Design review: an antibody Fv against the bacterial ribosomal protein uL22

The target was large ribosomal subunit protein uL22 from the bacterial candidate division TA06, possibly one domain of it. The binder was an antibody Fv, a heavy-chain and a light-chain variable domain, numbered sequentially along each chain as shown. Nothing here was measured in a laboratory: the structures and the outcomes alike came from a structure prediction model.

Target sequence: MEARAVSRFVRVSPRKARAVVDLIRGKDVSEALTVLKFLRRRAGKFVEKVVKSAASNAIDIAGKNKLDMDRLYIKEARVDEGARMKRFRPRAYGRASMIRHRTSHITVVVEEKKA

Starting design: VH: EVQLVESGAEVKKPGASVKVSCKASGYTDTIYLIHWVRQAPGQRLEWMGWILFNDGDTKYSQKFQDRVTITRDTSASTAYMELSSLRSEDTAIYYCARMEGFDEDNIAQYGDTGLEYWGQGTLVTVSS VL: QSALTQPASVSGSPGQSITISCTGTSSDVGRLEYVSWFQQHPGKAPKLMLYDVSKRASGVSSRFSGSKSGNTASLTISGLQAEDEADYYCSSRGKGLREVFGGGTKLTVL

In its predicted pose, the starting design sat on target helix residues from Arg15 to Leu23 and Ser30 to Phe38, and on the loop from Leu39 to Arg41. The site mixed greasy side chains (Ala19, Leu23, Val35, Phe38, Leu39) with positive ones (Lys16, Lys37, Arg40, Arg41). Heavy-chain Ile31, Leu33 and Met99 packed against target Phe38, while heavy-chain Asp55 and Asp57 formed salt bridges with target Lys37. The long third heavy-chain loop supplied most of the rest: Glu100, Asp103 and Asp105 paired with target arginines, Phe102 made backbone hydrogen bonds to Phe38 and Arg40, and Ile107 and Tyr110 covered the greasy helix face. On the light chain, Lys95 paired with target Asp28, and Leu97 packed on Thr34, Val35 and Phe38.

The first step made three heavy-chain substitutions: Met99 to Gln, Glu100 to Pro and Glu116 to Gln. Together they were computed to be favorable, and they became the incumbent. Gln99 still packed on target Phe38. Pro100 gave up the salt bridge to target Arg40, but heavy-chain Asp29 gained one to the same arginine, which may be why losing the charge at 100 was tolerated. Position 116 had no steady contact before or after.

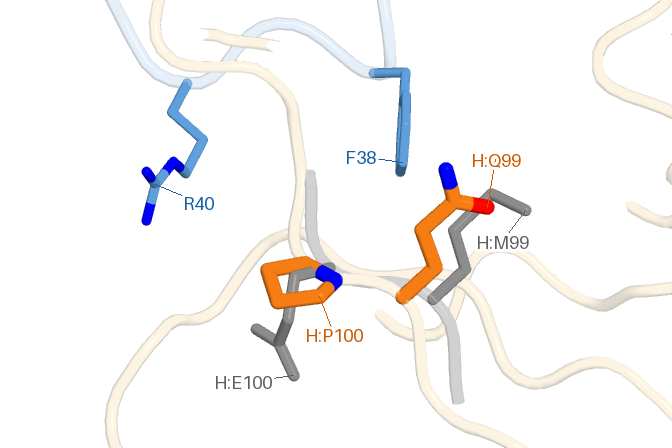
Heavy-chain Met99 to Gln and Glu100 to Pro near target Phe38 and Arg40, with the old side chains in gray, the new ones in orange and the target's residues in blue. Throughout, dashed lines are the polar contacts of just the one model drawn; the text goes by what most predictions agree on, which may be fewer bonds.

The second step tried heavy-chain Gln99 to His with Ala108 to Arg. This pair ranked far worse, and the incumbent stayed. Gln99 had been packing on target Phe38, and Ala108 had no steady contact. The model could not place the variant with confidence, so there were no new contacts to compare. One plausible contributor is charge: Arg108 added a positive group opposite a target surface already rich in lysine and arginine.

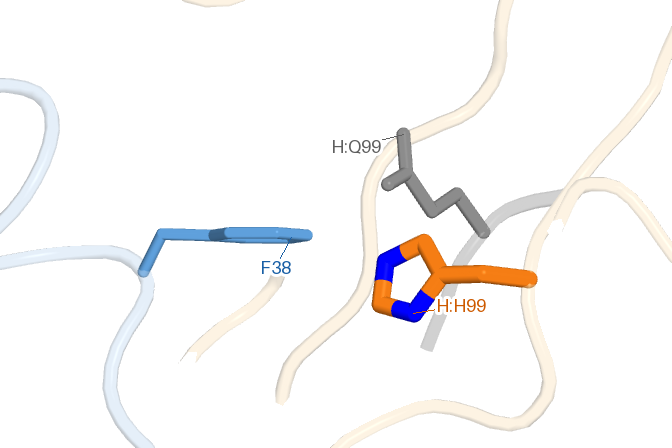
Heavy-chain Gln99 to His beside target Phe38, with the variant laid onto the earlier design's pose.

Next came heavy-chain Asp57 to Glu, Gln99 to Gly and Asp105 to Glu. Computed binding went down sharply, so none was kept. In the incumbent, Asp57 paired with target Lys37, and Asp105 with Lys16 and Arg41. Both acids kept their charge in the variant, so the trouble may lie in their longer side chains or in the loss of the Gln99 side chain from Phe38. Again no trustworthy pose emerged to decide between them.

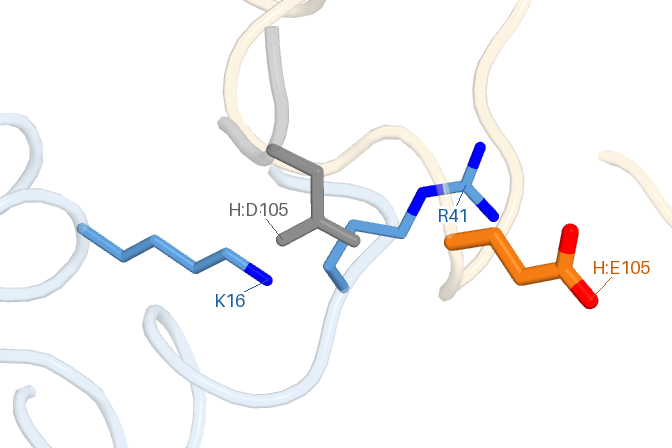
Heavy-chain Asp105 to Glu beside target Lys16 and Arg41, with the variant laid onto the earlier design's pose.

The fourth step combined heavy-chain Phe102 to Met and Ile107 to Leu. The pair ranked better and became the new incumbent. Met102 kept every contact of Phe102: the backbone hydrogen bonds to target Phe38 and Arg40, and packing on Phe38 and Leu39. Position 107 changed more, from a slight touch on Arg15 to packing on Ala19 and Leu23. That added greasy contact may have outweighed what was lost nearby, including the salt bridge between heavy-chain Asp105 and target Arg41.

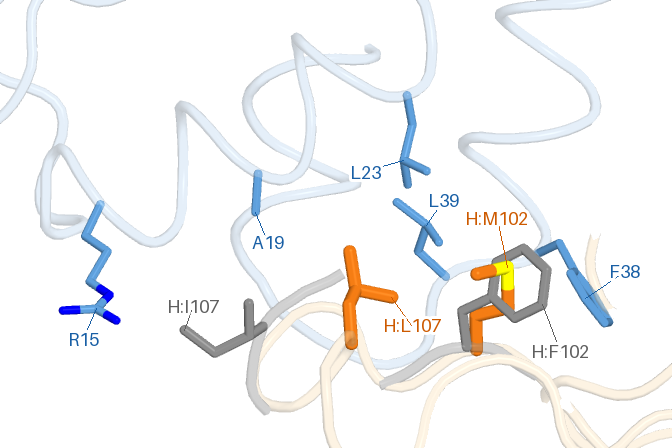
Heavy-chain Phe102 to Met and Ile107 to Leu near target Arg15, Ala19, Leu23, Phe38 and Leu39.

In the fifth step, heavy-chain Asp103 became Glu and light-chain Gly96 became Tyr. Computed binding went up, and both substitutions were carried forward. Glu103 kept the salt bridges to target Arg40 and Arg41 and now packed on both. Light-chain Tyr96 replaced a glancing contact with packing on Ser30 and Glu31, a hydrogen bond to Ser30 and a backbone hydrogen bond to Glu31. The larger side chains probably helped by covering more of the target, though the two effects cannot be separated.

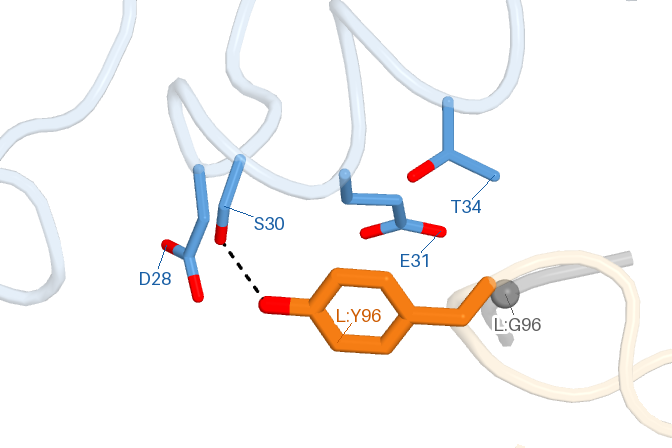
Light-chain Gly96 to Tyr near target Asp28, Ser30, Glu31 and Thr34.

The sixth step took heavy-chain Ile31 to Asp, Met102 to Phe and Glu103 to Asp, the latter two restoring the starting residues. The trio was computed to be strongly unfavorable, and the incumbent stood. Asp31 kept its contact with target Arg40 but lost Phe38, a poor partner for a charged group. Phe102 no longer packed on Phe38, and Asp103 kept only the Arg41 salt bridge. Any of the three could have contributed.

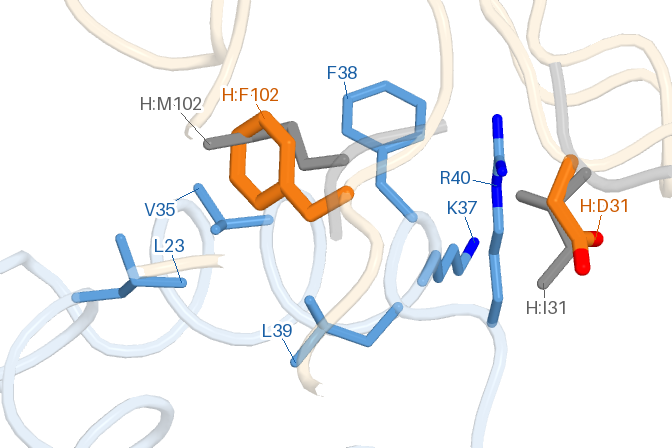
Heavy-chain Met102 to Phe and Ile31 to Asp near target Leu23, Val35, Lys37, Phe38, Leu39 and Arg40.

A seventh step changed heavy-chain Ala108 to Ile, heavy-chain Tyr110 to Phe and light-chain Leu97 to Phe. It ranked far worse and was dropped. Yet all three positions kept their packing partners: target Arg15 for 108, the Ala19, Val20, Leu23 and Leu39 patch for 110, and Thr34, Val35 and Phe38 for 97. The losses were elsewhere, in the backbone hydrogen bond from heavy-chain Asn106 to Arg15 and the bond from light-chain Tyr96 to Ser30. These contacts do not fully explain so large a drop.

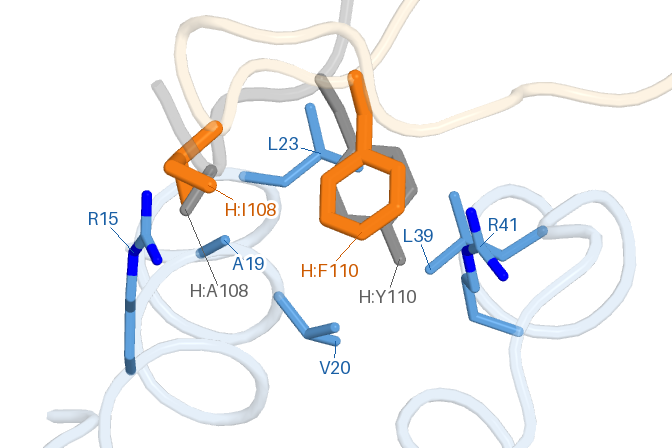
Heavy-chain Tyr110 to Phe and Ala108 to Ile near target Arg15, Ala19, Val20, Leu23, Leu39 and Arg41.

The eighth step paired two heavy-chain substitutions, Leu33 to Ile and Leu107 to Ile, with light-chain Tyr96 to Asn. Computed binding went down by a wide margin, and the incumbent was unchanged. Leu33 had packed on target Phe38, while Leu107 by now only grazed Arg15. Tyr96 had held Ser30 and Glu31, and the smaller Asn probably covered them less well. With no confident pose for the variant, that remains a guess.

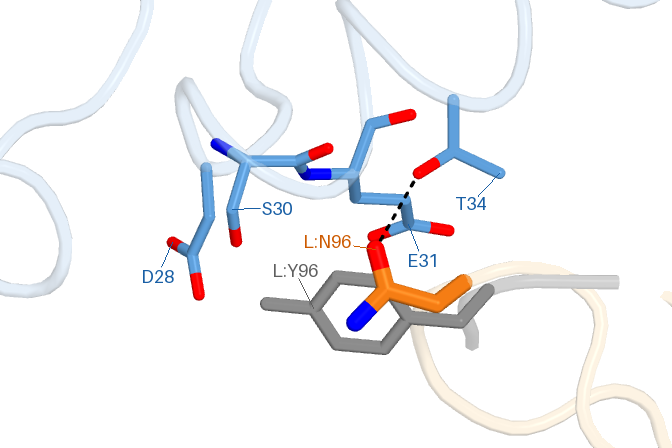
Light-chain Tyr96 to Asn near target Asp28, Ser30, Glu31 and Thr34.

Heavy-chain Ile31 to Met and Met102 to Tyr followed. This step, too, ranked far worse and was set aside. Ile31 had packed on target Phe38 and Arg40, and Met102 on Phe38 and Leu39. The model found no reliable placement; a bulky, rigid ring at 102 may have been harder to accommodate than flexible Met.

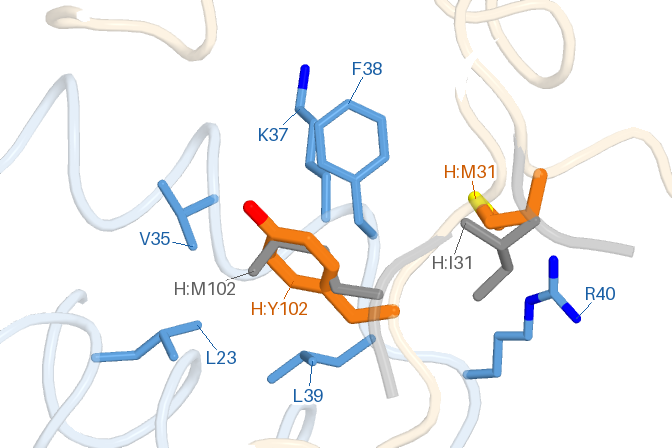
Heavy-chain Met102 to Tyr and Ile31 to Met near target Leu23, Val35, Lys37, Phe38, Leu39 and Arg40.

The tenth step tested heavy-chain Asp57 to Ser with Pro100 to Gly. It was computed to be unfavorable, and the incumbent stayed. Uncharged Ser57 could not keep the salt bridge to target Lys37, a likely part of the cost. The whole pose also shifted: Met102 lost its backbone hydrogen bonds to Phe38 and Arg40, and Glu103 lost its salt bridge to Arg41.

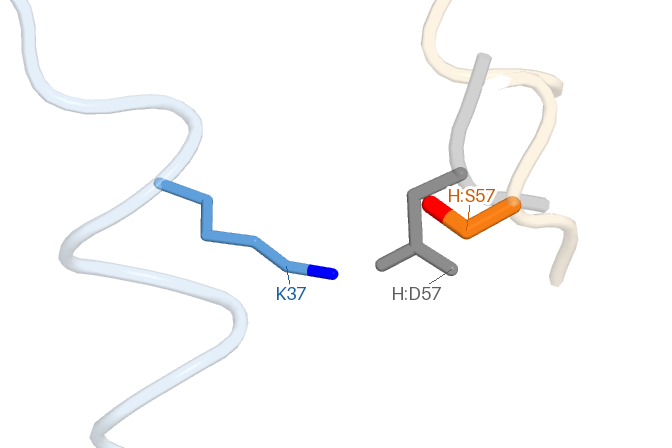
Heavy-chain Asp57 to Ser beside target Lys37.

In the eleventh step, heavy-chain Lys59 became Tyr and Tyr110 became Trp. The pair ranked worse and was not adopted. Trp110 actually gained contacts, adding packing on target Arg41 and a side-chain hydrogen bond to the backbone of Ala19. Tyr59 lost a slight touch on Thr34, and Glu103 lost its salt bridge to Arg41. Perhaps the larger Trp disturbed that charge pairing.

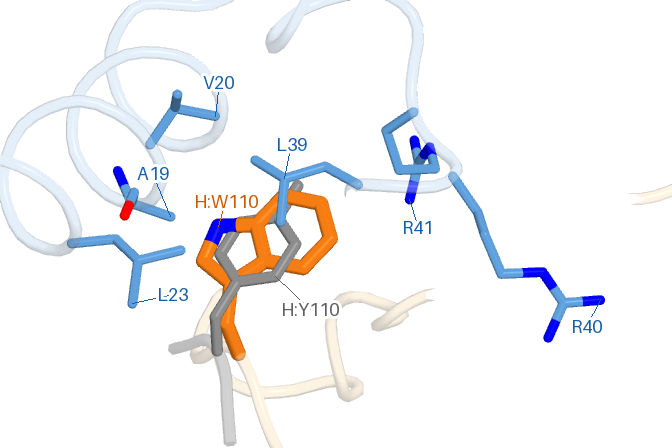
Heavy-chain Tyr110 to Trp near target Ala19, Val20, Leu23, Leu39, Arg40 and Arg41.

The twelfth step joined heavy-chain Leu33 to Met and Asp57 to Tyr. Computed binding went down heavily, leaving the incumbent in place. Met33 still packed on target Phe38. Tyr57 packed on Thr34 but, being neutral, gave up the salt bridge to Lys37, which probably accounts for some of the loss.

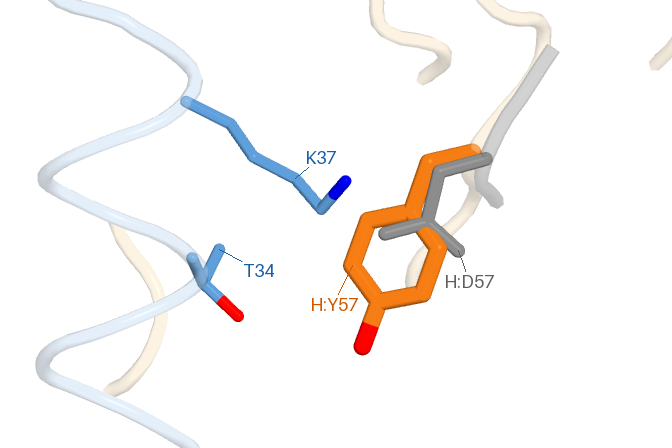
Heavy-chain Asp57 to Tyr near target Thr34 and Lys37.

Heavy-chain Gly101 to Ala and Tyr110 to Leu made up the thirteenth step. It ranked worse, and neither was kept. Ala101 packed on target Phe38 but lost the backbone hydrogen bond to Arg40; even a small added side chain may have been unwelcome there. Leu110 traded Leu23 for Arg41. Glu103 lost its salt bridge to Arg41, although heavy-chain Glu104 gained one.

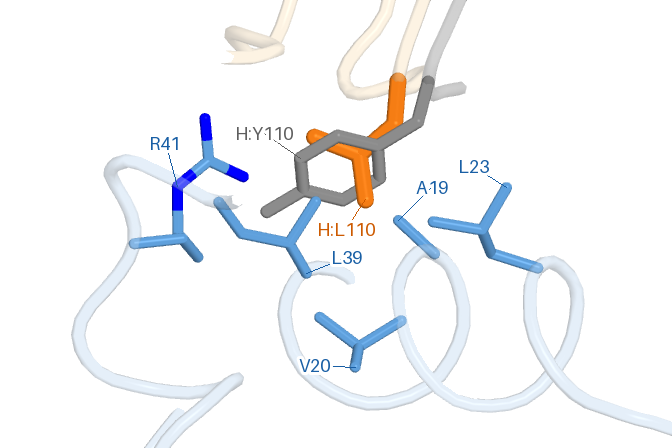
Heavy-chain Tyr110 to Leu near target Ala19, Val20, Leu23, Leu39 and Arg41.

The fourteenth step combined heavy-chain Leu33 to Phe, Gly101 to Met and Tyr110 to Leu. It was computed to be highly unfavorable, and the incumbent held. Leu33 had packed on target Phe38, and Gly101 had made its backbone hydrogen bond to Arg40. No confident pose was available, but the added bulk at 33 and 101 may have been hard to fit.

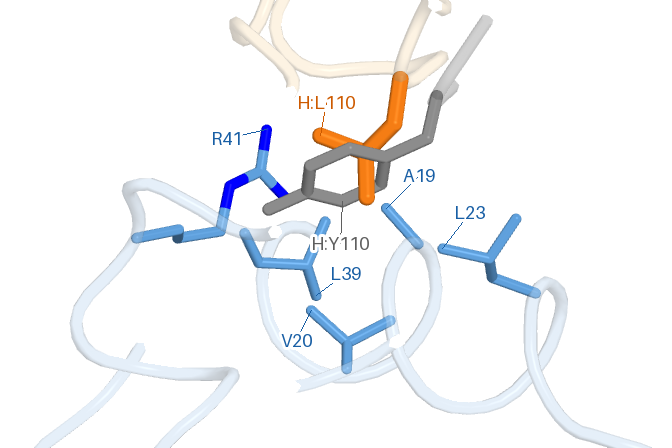
Heavy-chain Tyr110 to Leu, from the triple substitution, near target Ala19, Val20, Leu23, Leu39 and Arg41.

The overall best was therefore the incumbent from the fifth step, predicted to be far better than the starting design, with a confident modelled interface. It carried heavy-chain Gln99, Pro100, Met102, Glu103, Leu107 and Gln116, and light-chain Tyr96.

Best design: VH: EVQLVESGAEVKKPGASVKVSCKASGYTDTIYLIHWVRQAPGQRLEWMGWILFNDGDTKYSQKFQDRVTITRDTSASTAYMELSSLRSEDTAIYYCARQPGMEEDNLAQYGDTGLQYWGQGTLVTVSS VL: QSALTQPASVSGSPGQSITISCTGTSSDVGRLEYVSWFQQHPGKAPKLMLYDVSKRASGVSSRFSGSKSGNTASLTISGLQAEDEADYYCSSRGKYLREVFGGGTKLTVL

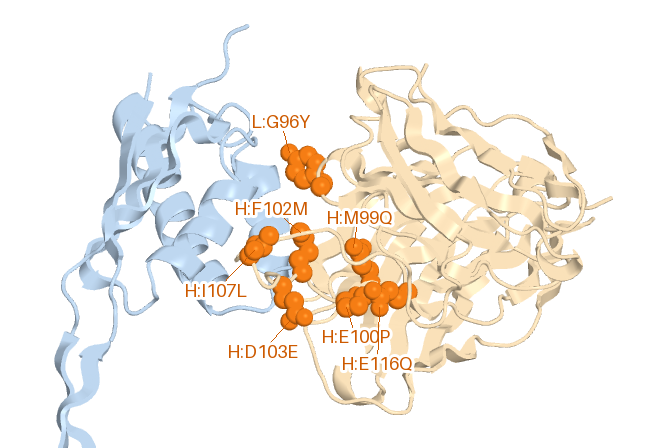
The whole complex, with the target in pale blue, the binder in pale orange and the side chains that differ from the starting design as orange spheres.

What the predictions favor is a binder that matches this target's mix of grease and positive charge. Around target Phe38, they favor heavy-chain Ile31 and Leu33, with Gln99 and Met102 beside them; every replacement tried at 31 and 33 came in a worse-ranked set, as did His or Gly at 99 and a return to an aromatic at 102. For the positive residues, they favor Asp57 facing Lys37 and Glu103 facing Arg40 and Arg41. Neutral residues at 57 lost the salt bridge, and even Glu there came in a failing set. Gly101 is best left without a side chain, and Tyr110 suits the Ala19, Val20, Leu23 and Leu39 patch better than Phe, Trp or Leu appeared to. On the light chain, a large polar aromatic at 96 is favored for Ser30 and Glu31, alongside Leu97. The things to avoid are added positive charge near the arginines, loss of acids that pair with them, and extra bulk in the third heavy-chain loop merely to gain contacts. Because substitutions were always tested in groups, each of these lessons is a lean, not a proof, and single substitutions would be the way to firm them up.